Researcher: The target is a bacterial DUF2283 domain-containing protein: MNNVRLNRLVRTESSEIYLIWRNNERVGQVDIHYAAGTIYATLLLEDDFAPEQEETLVAMIDEDIVSSYMPRFEREDFVVHVFRAEEIGRYTDPGMDMEDIEGFDFEDEDEEEED

The starting binder is a nanobody, numbered sequentially along its chain: EVQLVESGGGLVQPGRSLTLSCAASGFTFDIILSTWYRQAPGKQRELVAFIVLGRTHYADSVKGRFTISRDNAKNSIYLQMNSLRPEDTALYYCAAIEYDKSTGELSDEYWGQGTQVTVSS

In silico complex, binder last:
Amino acid sequence: MNNVRLNRLVRTESSEIYLIWRNNERVGQVDIHYAAGTIYATLLLEDDFAPEQEETLVAMIDEDIVSSYMPRFEREDFVVHVFRAEEIGRYTDPGMDMEDIEGFDFEDEDEEEED
Amino acid sequence: EVQLVESGGGLVQPGRSLTLSCAASGFTFDIILSTWYRQAPGKQRELVAFIVLGRTHYADSVKGRFTISRDNAKNSIYLQMNSLRPEDTALYYCAAIEYDKSTGELSDEYWGQGTQVTVSS
């Protein structure tokens, strides 16, 4: 998997967004919604993954992410839609810094603090 | 480093059964994905089956005949092959991926050396 990592960008009472990184390059994202006994995930992949690697990402979302945030959610179903996609545009309020939006300062693998 | 050793291959008649084993050692973290591949002479390697956190998947050509399973106590992955056909003749490989829960990182695939299965009358 070439050091694939999922880093949280957004968490609300009923949703989460994670960015998927390979080294320091964004290769996807997953948007998760918790609604009425069903967990809906949209997995956007911006690079190629073999079928078994894709299933591994789905398993990580299912077991590690979903179970850790809402362990008491009365889950009846888990639905994942997977897309191979390309970002074709981005629109923000004037003056927004892209690094602040995507969280470029997340910790590296060595976990050293620089401050 | 993870080491994978396959065994159980051999020469069998059509319609018979074999069990392949893949013994894993040297892992630091949980093995999250275990996969069997096969490659026949002159052909591309193809996926046979995989297991990820208890969920299984099979290639269409082996559905209903092959079963993948995992024994965590023995750190072993198995492929039960029933109703073998000459088309199943191939070198069978085991592969695995580790997951570091503390960092969220998935490893590259580790590979075994392969075990030969030959189905011939």
């Amino acid at each position: 998997m070439n050091n694939v990592r999922l880093n949280r960008l957004v968490r609300t009472e009923s949703s989460e967004i994670y960015l998927i990184w390979r080294n320091n390059e964004r290769v996807g994202q997953v948007d998760i919604h918790y609604a009425a006994g069903t967990i809906y995930a949209t997995l956007l992949l911006e690079d190629d993954f073999a079928p078994e690697q894709e299933e591994t990402l789905v398993a990580m979302i299912d077991e590690d992410i979903v179970s850790s945030y809402m362990p008491r959610f009365e889950r009846e179903d888990f639905v994942v839609h997977v897309f191979r996609a390309e970002e074709i545009g981005r629109y923000t309020d004037p003056g927004m810094d892209m690094e602040d939006i995507e969280g470029f300062d997340f910790e590296d693998e060595d976990e050293e603090e620089e401050d | 480093e993870v080491q994978l050793v396959e065994s159980g291959g051999g020469l069998v008649q059509p319609g018979r059964s074999l069990t392949l084993s893949c013994a894993a050692s040297g892992f630091t973290f949980d093995i999250i994905l275990s996969t069997w591949y096969r490659q026949a002479p002159g052909k591309q390697r193809e996926l046979v089956a995989f297991i990820v956190l208890g969920r299984t998947h099979y290639a269409d050509s082996v559905k209903g005949r092959f079963t993948i399973s995992r024994d965590n106590a023995k750190n072993s992955i198995y492929l039960q092959m029933n109703s073998l056909r000459p088309e199943d003749t191939a070198l069978y490989y085991c592969a695995a991926i580790e997951y570091d829960k503390s960092t969220g990182e998935l490893s590259d695939e580790y590979w075994g050396q392969g075990t030969q299965v030959t189905v011939s009358s």

Modeller: Every structure and every effect on binding here comes from a computer prediction of the interface, not from a measurement.

Researcher: Describe the change in predicted affinity resulting from L106V in the binder.

Modeller: Predicted affinity falls. In CDR3, L106 rests against target M1, T56 and M60, and its backbone hydrogen-bonds to that of target V4. The mutant has no reliable pose, so I can only infer that valine is too short to fill this largely nonpolar patch. The starting design remains the parent.

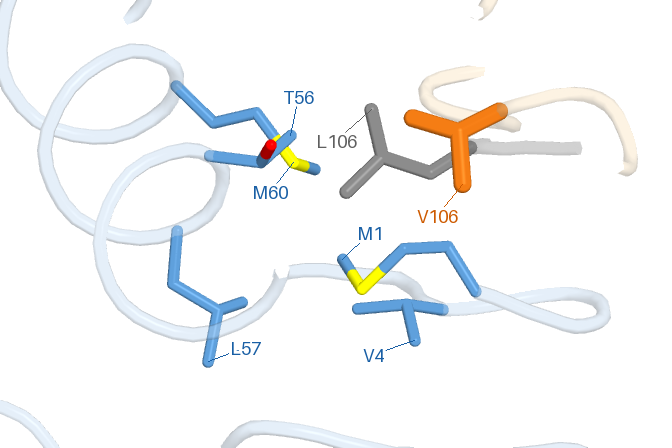
Binder L106V, with the old side chain gray, the new one orange, and target M1, V4, T56, L57 and M60 blue. The close-ups each come from a single predicted structure, whose polar contacts are dashed; the text follows the consensus of the predictions, so the two can differ.

Researcher: Say we put R55F into the binder. Gain, loss, or no real change in binding?

Modeller: A predicted loss. R55 in CDR2 forms a salt bridge with target D62, though it also lies near the positive target R75. Phenylalanine removes both the attraction and the repulsion, and the mutant cannot be placed with confidence. The salt bridge probably matters more.

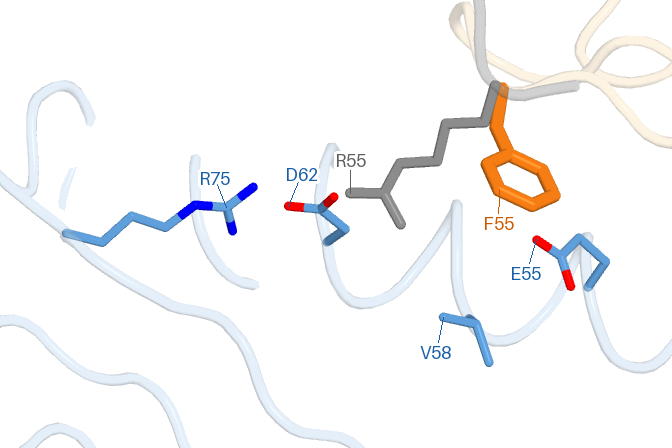
Binder R55F with target E55, V58, D62 and R75.

Researcher: Does V52K impair binding to the target?

Modeller: Yes, binding is predicted to suffer. The binder's V52, in CDR2, sits against T56 on a target helix. The lysine mutant's pose is uncertain, but a long, charged side chain may fit poorly where a compact one meets the helix.

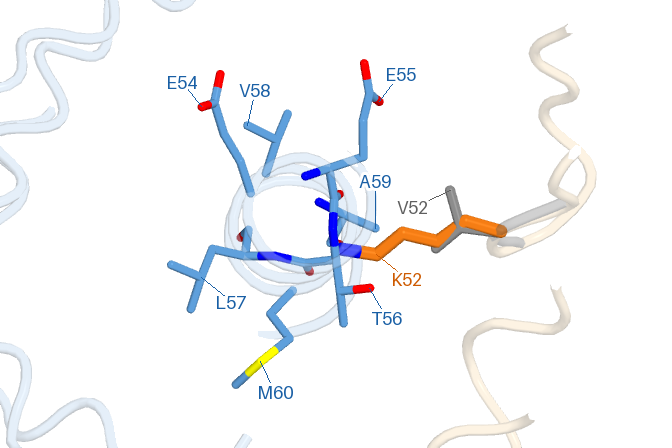
Binder V52K laid onto the parent's pose, beside target residues E54 through M60.

Researcher: Tell me whether R55Y leaves the nanobody binding better or worse than the parent.

Modeller: Worse, by prediction, and no dependable pose emerges. Tyrosine can hydrogen-bond, but like phenylalanine it cannot replace the salt bridge to target D62. Together, the two mutants suggest that this position benefits from a positive charge.

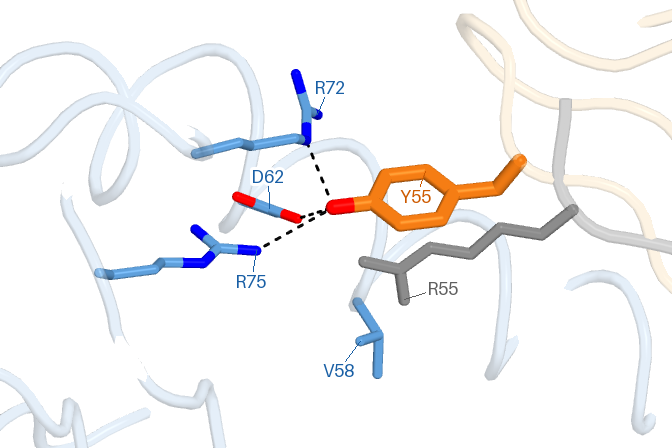
Binder R55Y with target V58, D62, R72 and R75.

Researcher: Suppose S102I were introduced. What would happen to binding?

Modeller: Little change is expected. Neither serine nor isoleucine at this CDR3 position keeps a steady hold on the target, so the added hydrophobic surface seems to have no partner. Elsewhere, binder D108 loses its hydrogen bond to the backbone of target M1, at no evident cost. The parent stays.

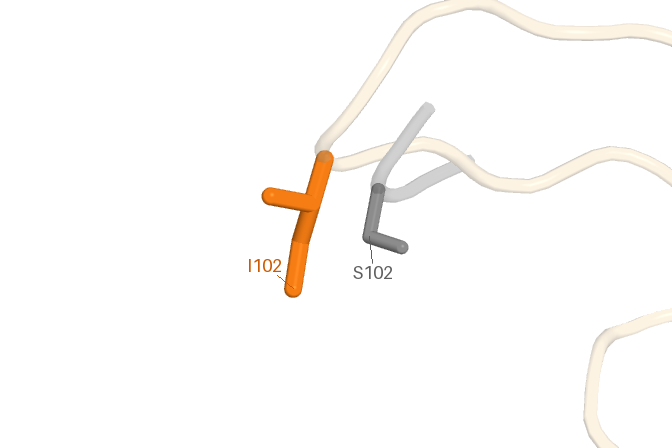
Binder S102I, with no target residue near enough to be drawn.

Researcher: Where does the F50Y mutant land relative to the parent?

Modeller: On par in predicted binding. F50 in CDR2 lies against target E52 and E55. Tyrosine keeps both contacts and adds a hydrogen bond to that E55, which may only repay the cost of taking the polar groups out of water. It is not carried forward.

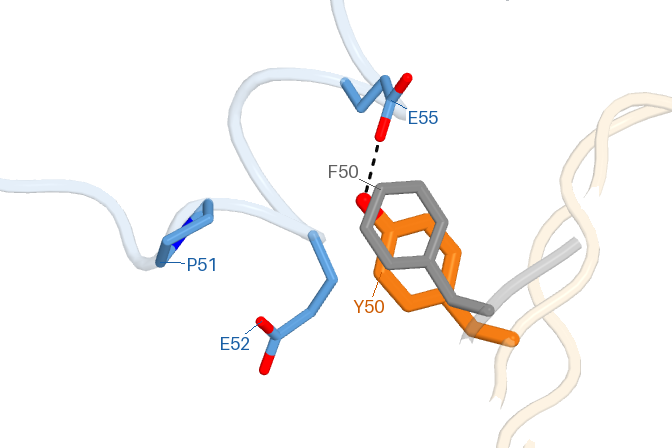
Binder F50Y with target P51, E52 and E55.

Researcher: Describe what E109Q does to predicted affinity.

Modeller: Predicted affinity rises. E109 in CDR3 puts a negative charge close to another on target E52. Glutamine is similar in size but neutral, and makes no lasting contact with the target, so the gain probably comes from relieving repulsion. This mutant becomes the parent.

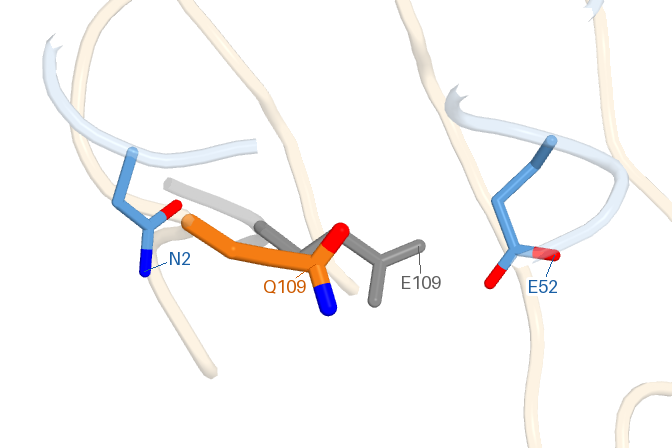
Binder E109Q with target N2 and E52.

Researcher: Say we add S102K to this new parent. Gain, loss, or no real change?

Modeller: No real change is predicted. Binder S102 only grazes E113 in the target's acidic tail. Lysine might seem suited to that neighbourhood, but it finds no consistent partner, perhaps because the tail is mobile. Serine stays.

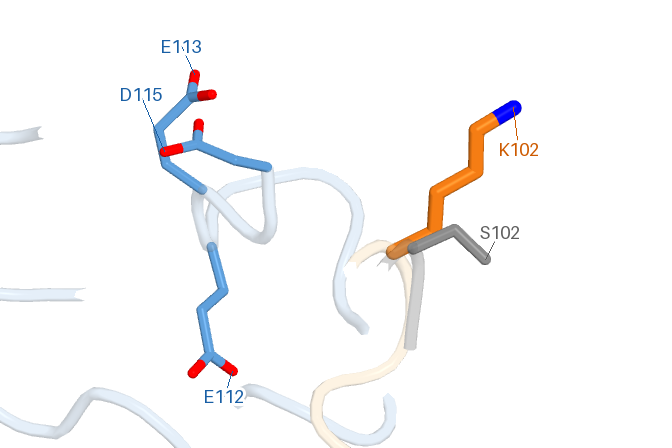
Binder S102K with target E112, E113 and D115.

Researcher: Does D108T impair binding?

Modeller: No, modelled binding is left intact. D108 in CDR3 leans on target N2, whereas threonine only brushes target M1, N2 and N3. The aspartate's contact with this loop appears to contribute little, and the parent is unchanged.

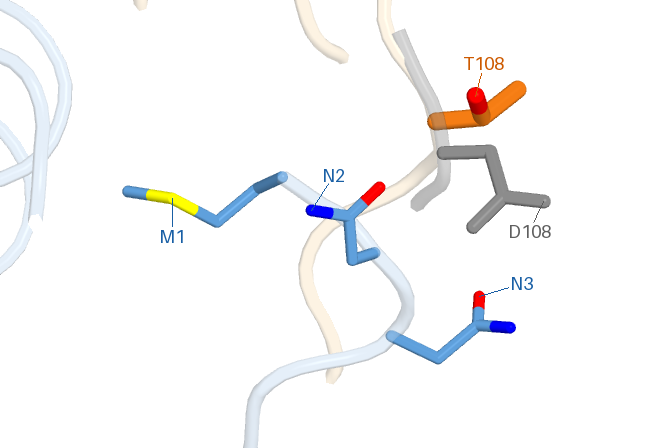
Binder D108T with target M1, N2 and N3.

Researcher: Tell me whether Y99F makes binding better or worse than the parent's.

Modeller: Far worse, in the prediction. Y99 in CDR3 lies against target M60 and D64 and hydrogen-bonds to that aspartate. Phenylalanine lacks only the hydroxyl, yet the mutant has no trustworthy pose. That points to the hydrogen bond as an important anchor.

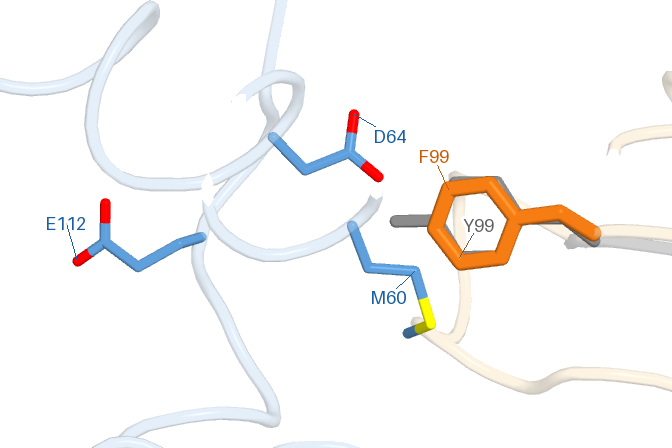
Binder Y99F with target M60, D64 and E112.

Researcher: Suppose L106M were introduced. What would happen to binding?

Modeller: Hardly any change is predicted. Methionine keeps leucine's contacts with target M1, V4 and M60 and the backbone hydrogen bonds to target N3 and V4, losing only the contact with target T56. Unlike valine, it seems long enough to serve this patch. With no gain, leucine stays.

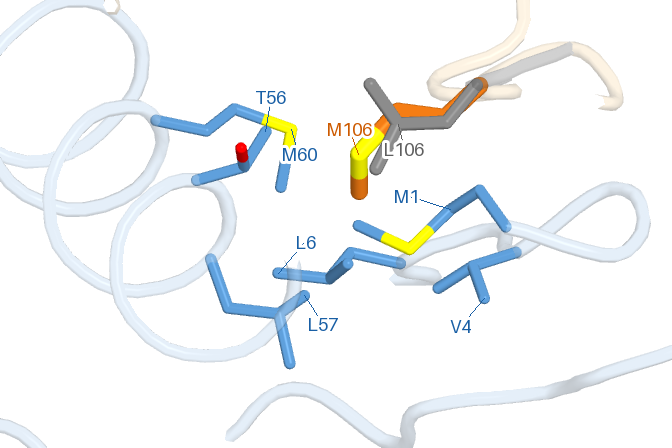
Binder L106M with target M1, V4, L6, T56, L57 and M60.

Researcher: Where does T35I land relative to the parent?

Modeller: Level with it, as computed. Threonine and isoleucine at this CDR1 position both just skim target E52, so swapping one small branched side chain for another seems to matter little. Binder S107 gains a backbone hydrogen bond with target M1, without apparent benefit. The substitution is not kept.

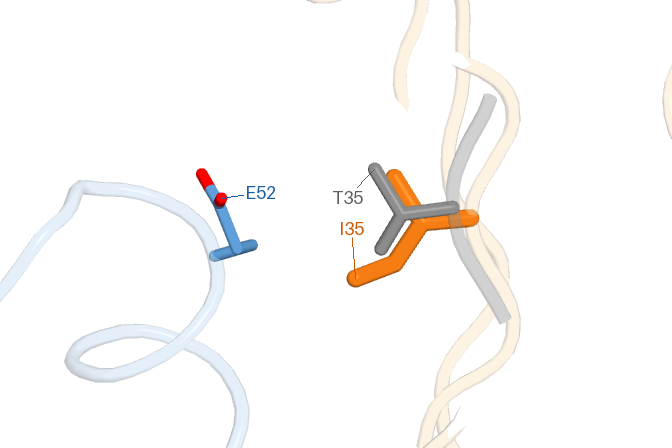
Binder T35I beside target E52.

Researcher: Describe the change in predicted affinity with V52L.

Modeller: Predicted affinity falls sharply. In this parent, binder V52 sits against target E55, and with leucine no convincing pose is found. Leucine is still hydrophobic, so size or shape is the likely problem. As with lysine, there may be too little room beside the helix.

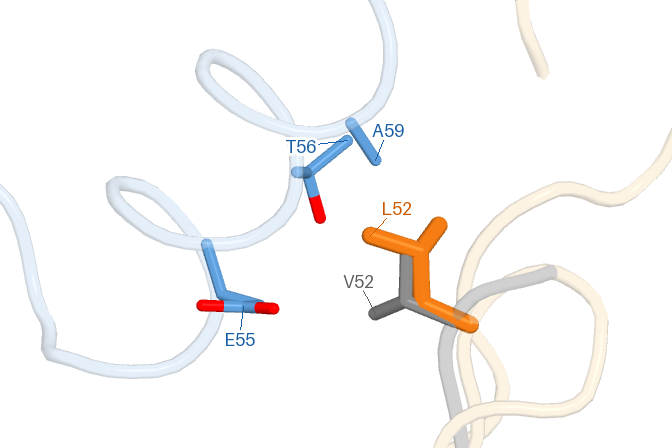
Binder V52L laid onto the parent's pose, with target E55, T56 and A59.

Researcher: Say we build in G104Y. Gain, loss, or no real change?

Modeller: A large predicted gain. G104 in CDR3 makes only glancing contact with target V4, R5, L6 and M60. Tyrosine nestles against target L6, Y18 and I65, and its backbone hydrogen-bonds to that of L6. It plausibly fills a hydrophobic space between the target's strands and helix while extending the backbone pairing.

Nearby, binder E105 shifts from target N3 to R5, and binder L106 loses its backbone bond to that N3. The parent is now G104Y/E109Q.

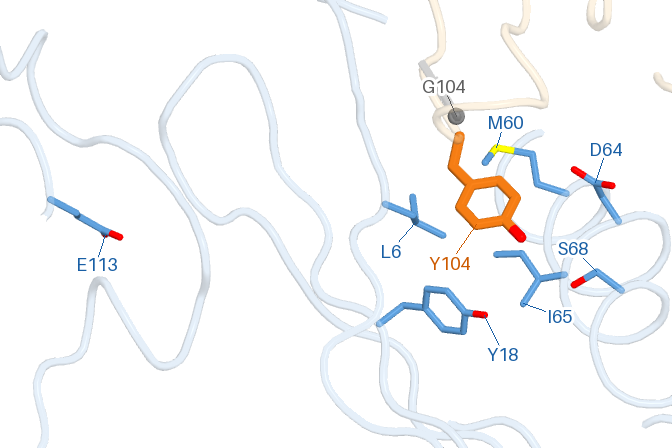
Binder G104Y with target L6, Y18, M60, D64, I65 and S68.

Researcher: Does V52T impair binding?

Modeller: Yes, predicted binding is impaired. Valine and threonine both rest on target T56, so the contacts alone do not explain it. Since their shapes are so alike, I would infer that a polar hydroxyl is less welcome here than a methyl group.

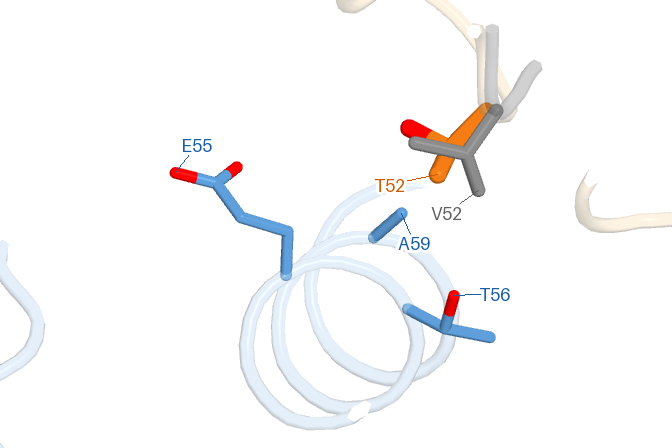
Binder V52T with target E55, T56 and A59.

Researcher: Tell me whether Y99A binds better or worse than the parent.

Modeller: Worse, as modelled. Alanine gives up the packing and hydrogen bond with target D64 and scarcely reaches target M60. Binder I32 picks up contact with that M60, and binder Y104 with that D64, apparently without making up the loss. This again suggests that the tyrosine's hydrogen bond matters. The drop is milder than for Y99F, but the parents differ, so the two are not directly comparable.

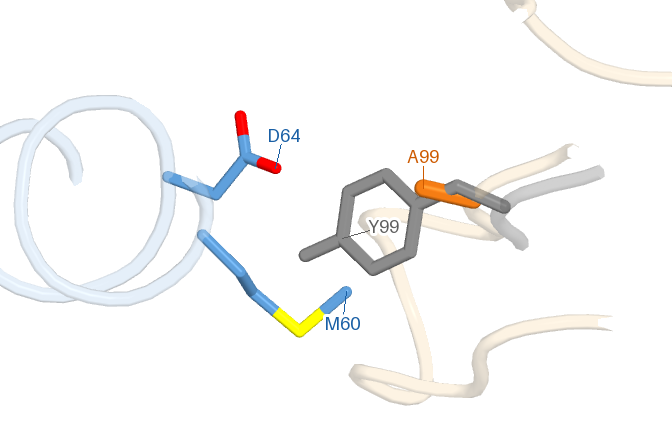
Binder Y99A with target M60 and D64.

Researcher: Suppose E105Y were introduced. What would happen to binding?

Modeller: It is predicted to improve. E105 in CDR3 lies against target R5 without forming a salt bridge. Tyrosine keeps that contact, and also packs against and hydrogen-bonds to target N3. Binder T103 gains a hydrogen bond to target R5, and binder Y104 reaches target M60. A broad ring with a polar tip may cover this stretch better and help seat its neighbours. The substitution joins the parent.

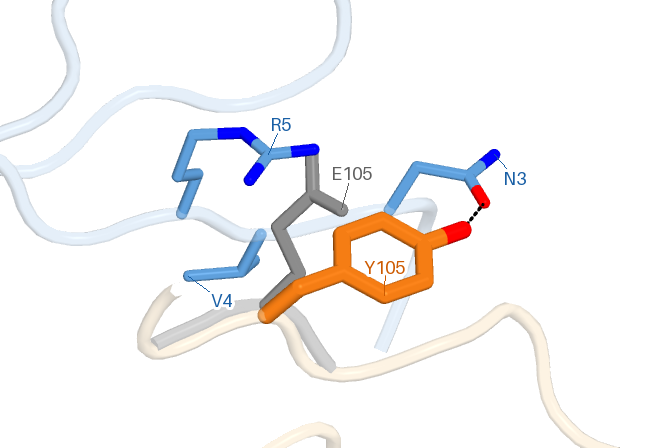
Binder E105Y with target N3, V4 and R5.

Researcher: Where does T35R land relative to the parent?

Modeller: Far below it in predicted binding. Binder T35 hardly meets target E52, while arginine presses against it and forms a salt bridge with target E55. However, binder L33 loses contact with target E52, and binder R55 with target A59. The bulky arginine probably disturbs the surrounding fit by more than its salt bridge repays, so threonine stays.

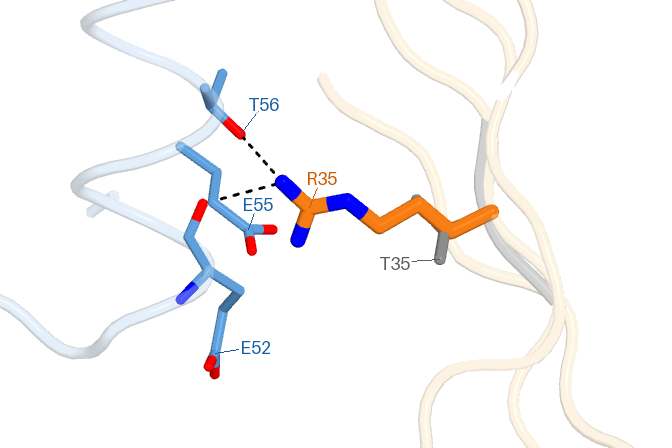
Binder T35R, with the parent laid onto the mutant's pose, beside target E52, E55 and T56.

Researcher: Which design is best overall?

Modeller: G104Y/E105Y/E109Q, which has a confidently modelled interface and is predicted to bind far better than the starting design. Its sequence is: EVQLVESGGGLVQPGRSLTLSCAASGFTFDIILSTWYRQAPGKQRELVAFIVLGRTHYADSVKGRFTISRDNAKNSIYLQMNSLRPEDTALYYCAAIEYDKSTYYLSDQYWGQGTQVTVSS

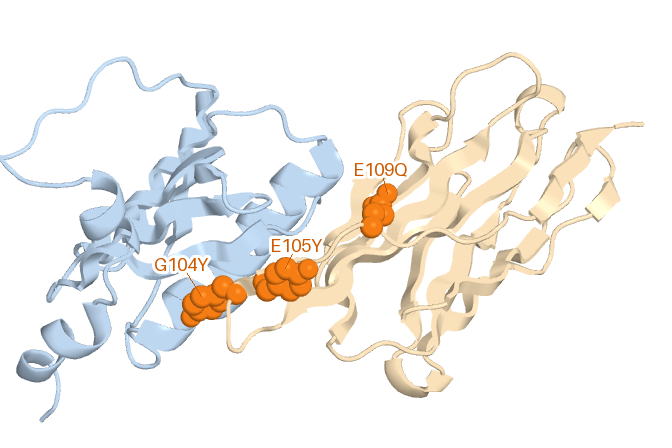
The whole final complex, with the target pale blue, the binder pale orange and the G104Y/E105Y/E109Q side chains as orange spheres.

Researcher: What does this target want from a binder?

Modeller: The predictions favor a CDR3 that pairs its backbone with the target strand at V4 and L6 and covers the adjoining surface with large side chains. In the binder, that means tyrosine at 104 against target L6, Y18, M60 and I65, tyrosine at 105 over target N3 and R5, and leucine or methionine at 106.

Along the target's helical face, they favor binder Y99 with its hydroxyl bonded to target D64, arginine at binder 55 for target D62 and E63, and a compact, nonpolar valine at binder 52. Binder 109 is better neutral than acidic near target E52. The substitutions tried at binder 50, 102 and 108 make little predicted difference.

In the binder, they argue against shortening 106 to valine, removing the hydroxyl or ring at 99, putting an aromatic at 55, making 52 longer or polar, and placing arginine at 35. Even on this acidic target, added positive charge brings no predicted gain at 35, 52 or 102, so a charge seems to need both a partner and room to fit.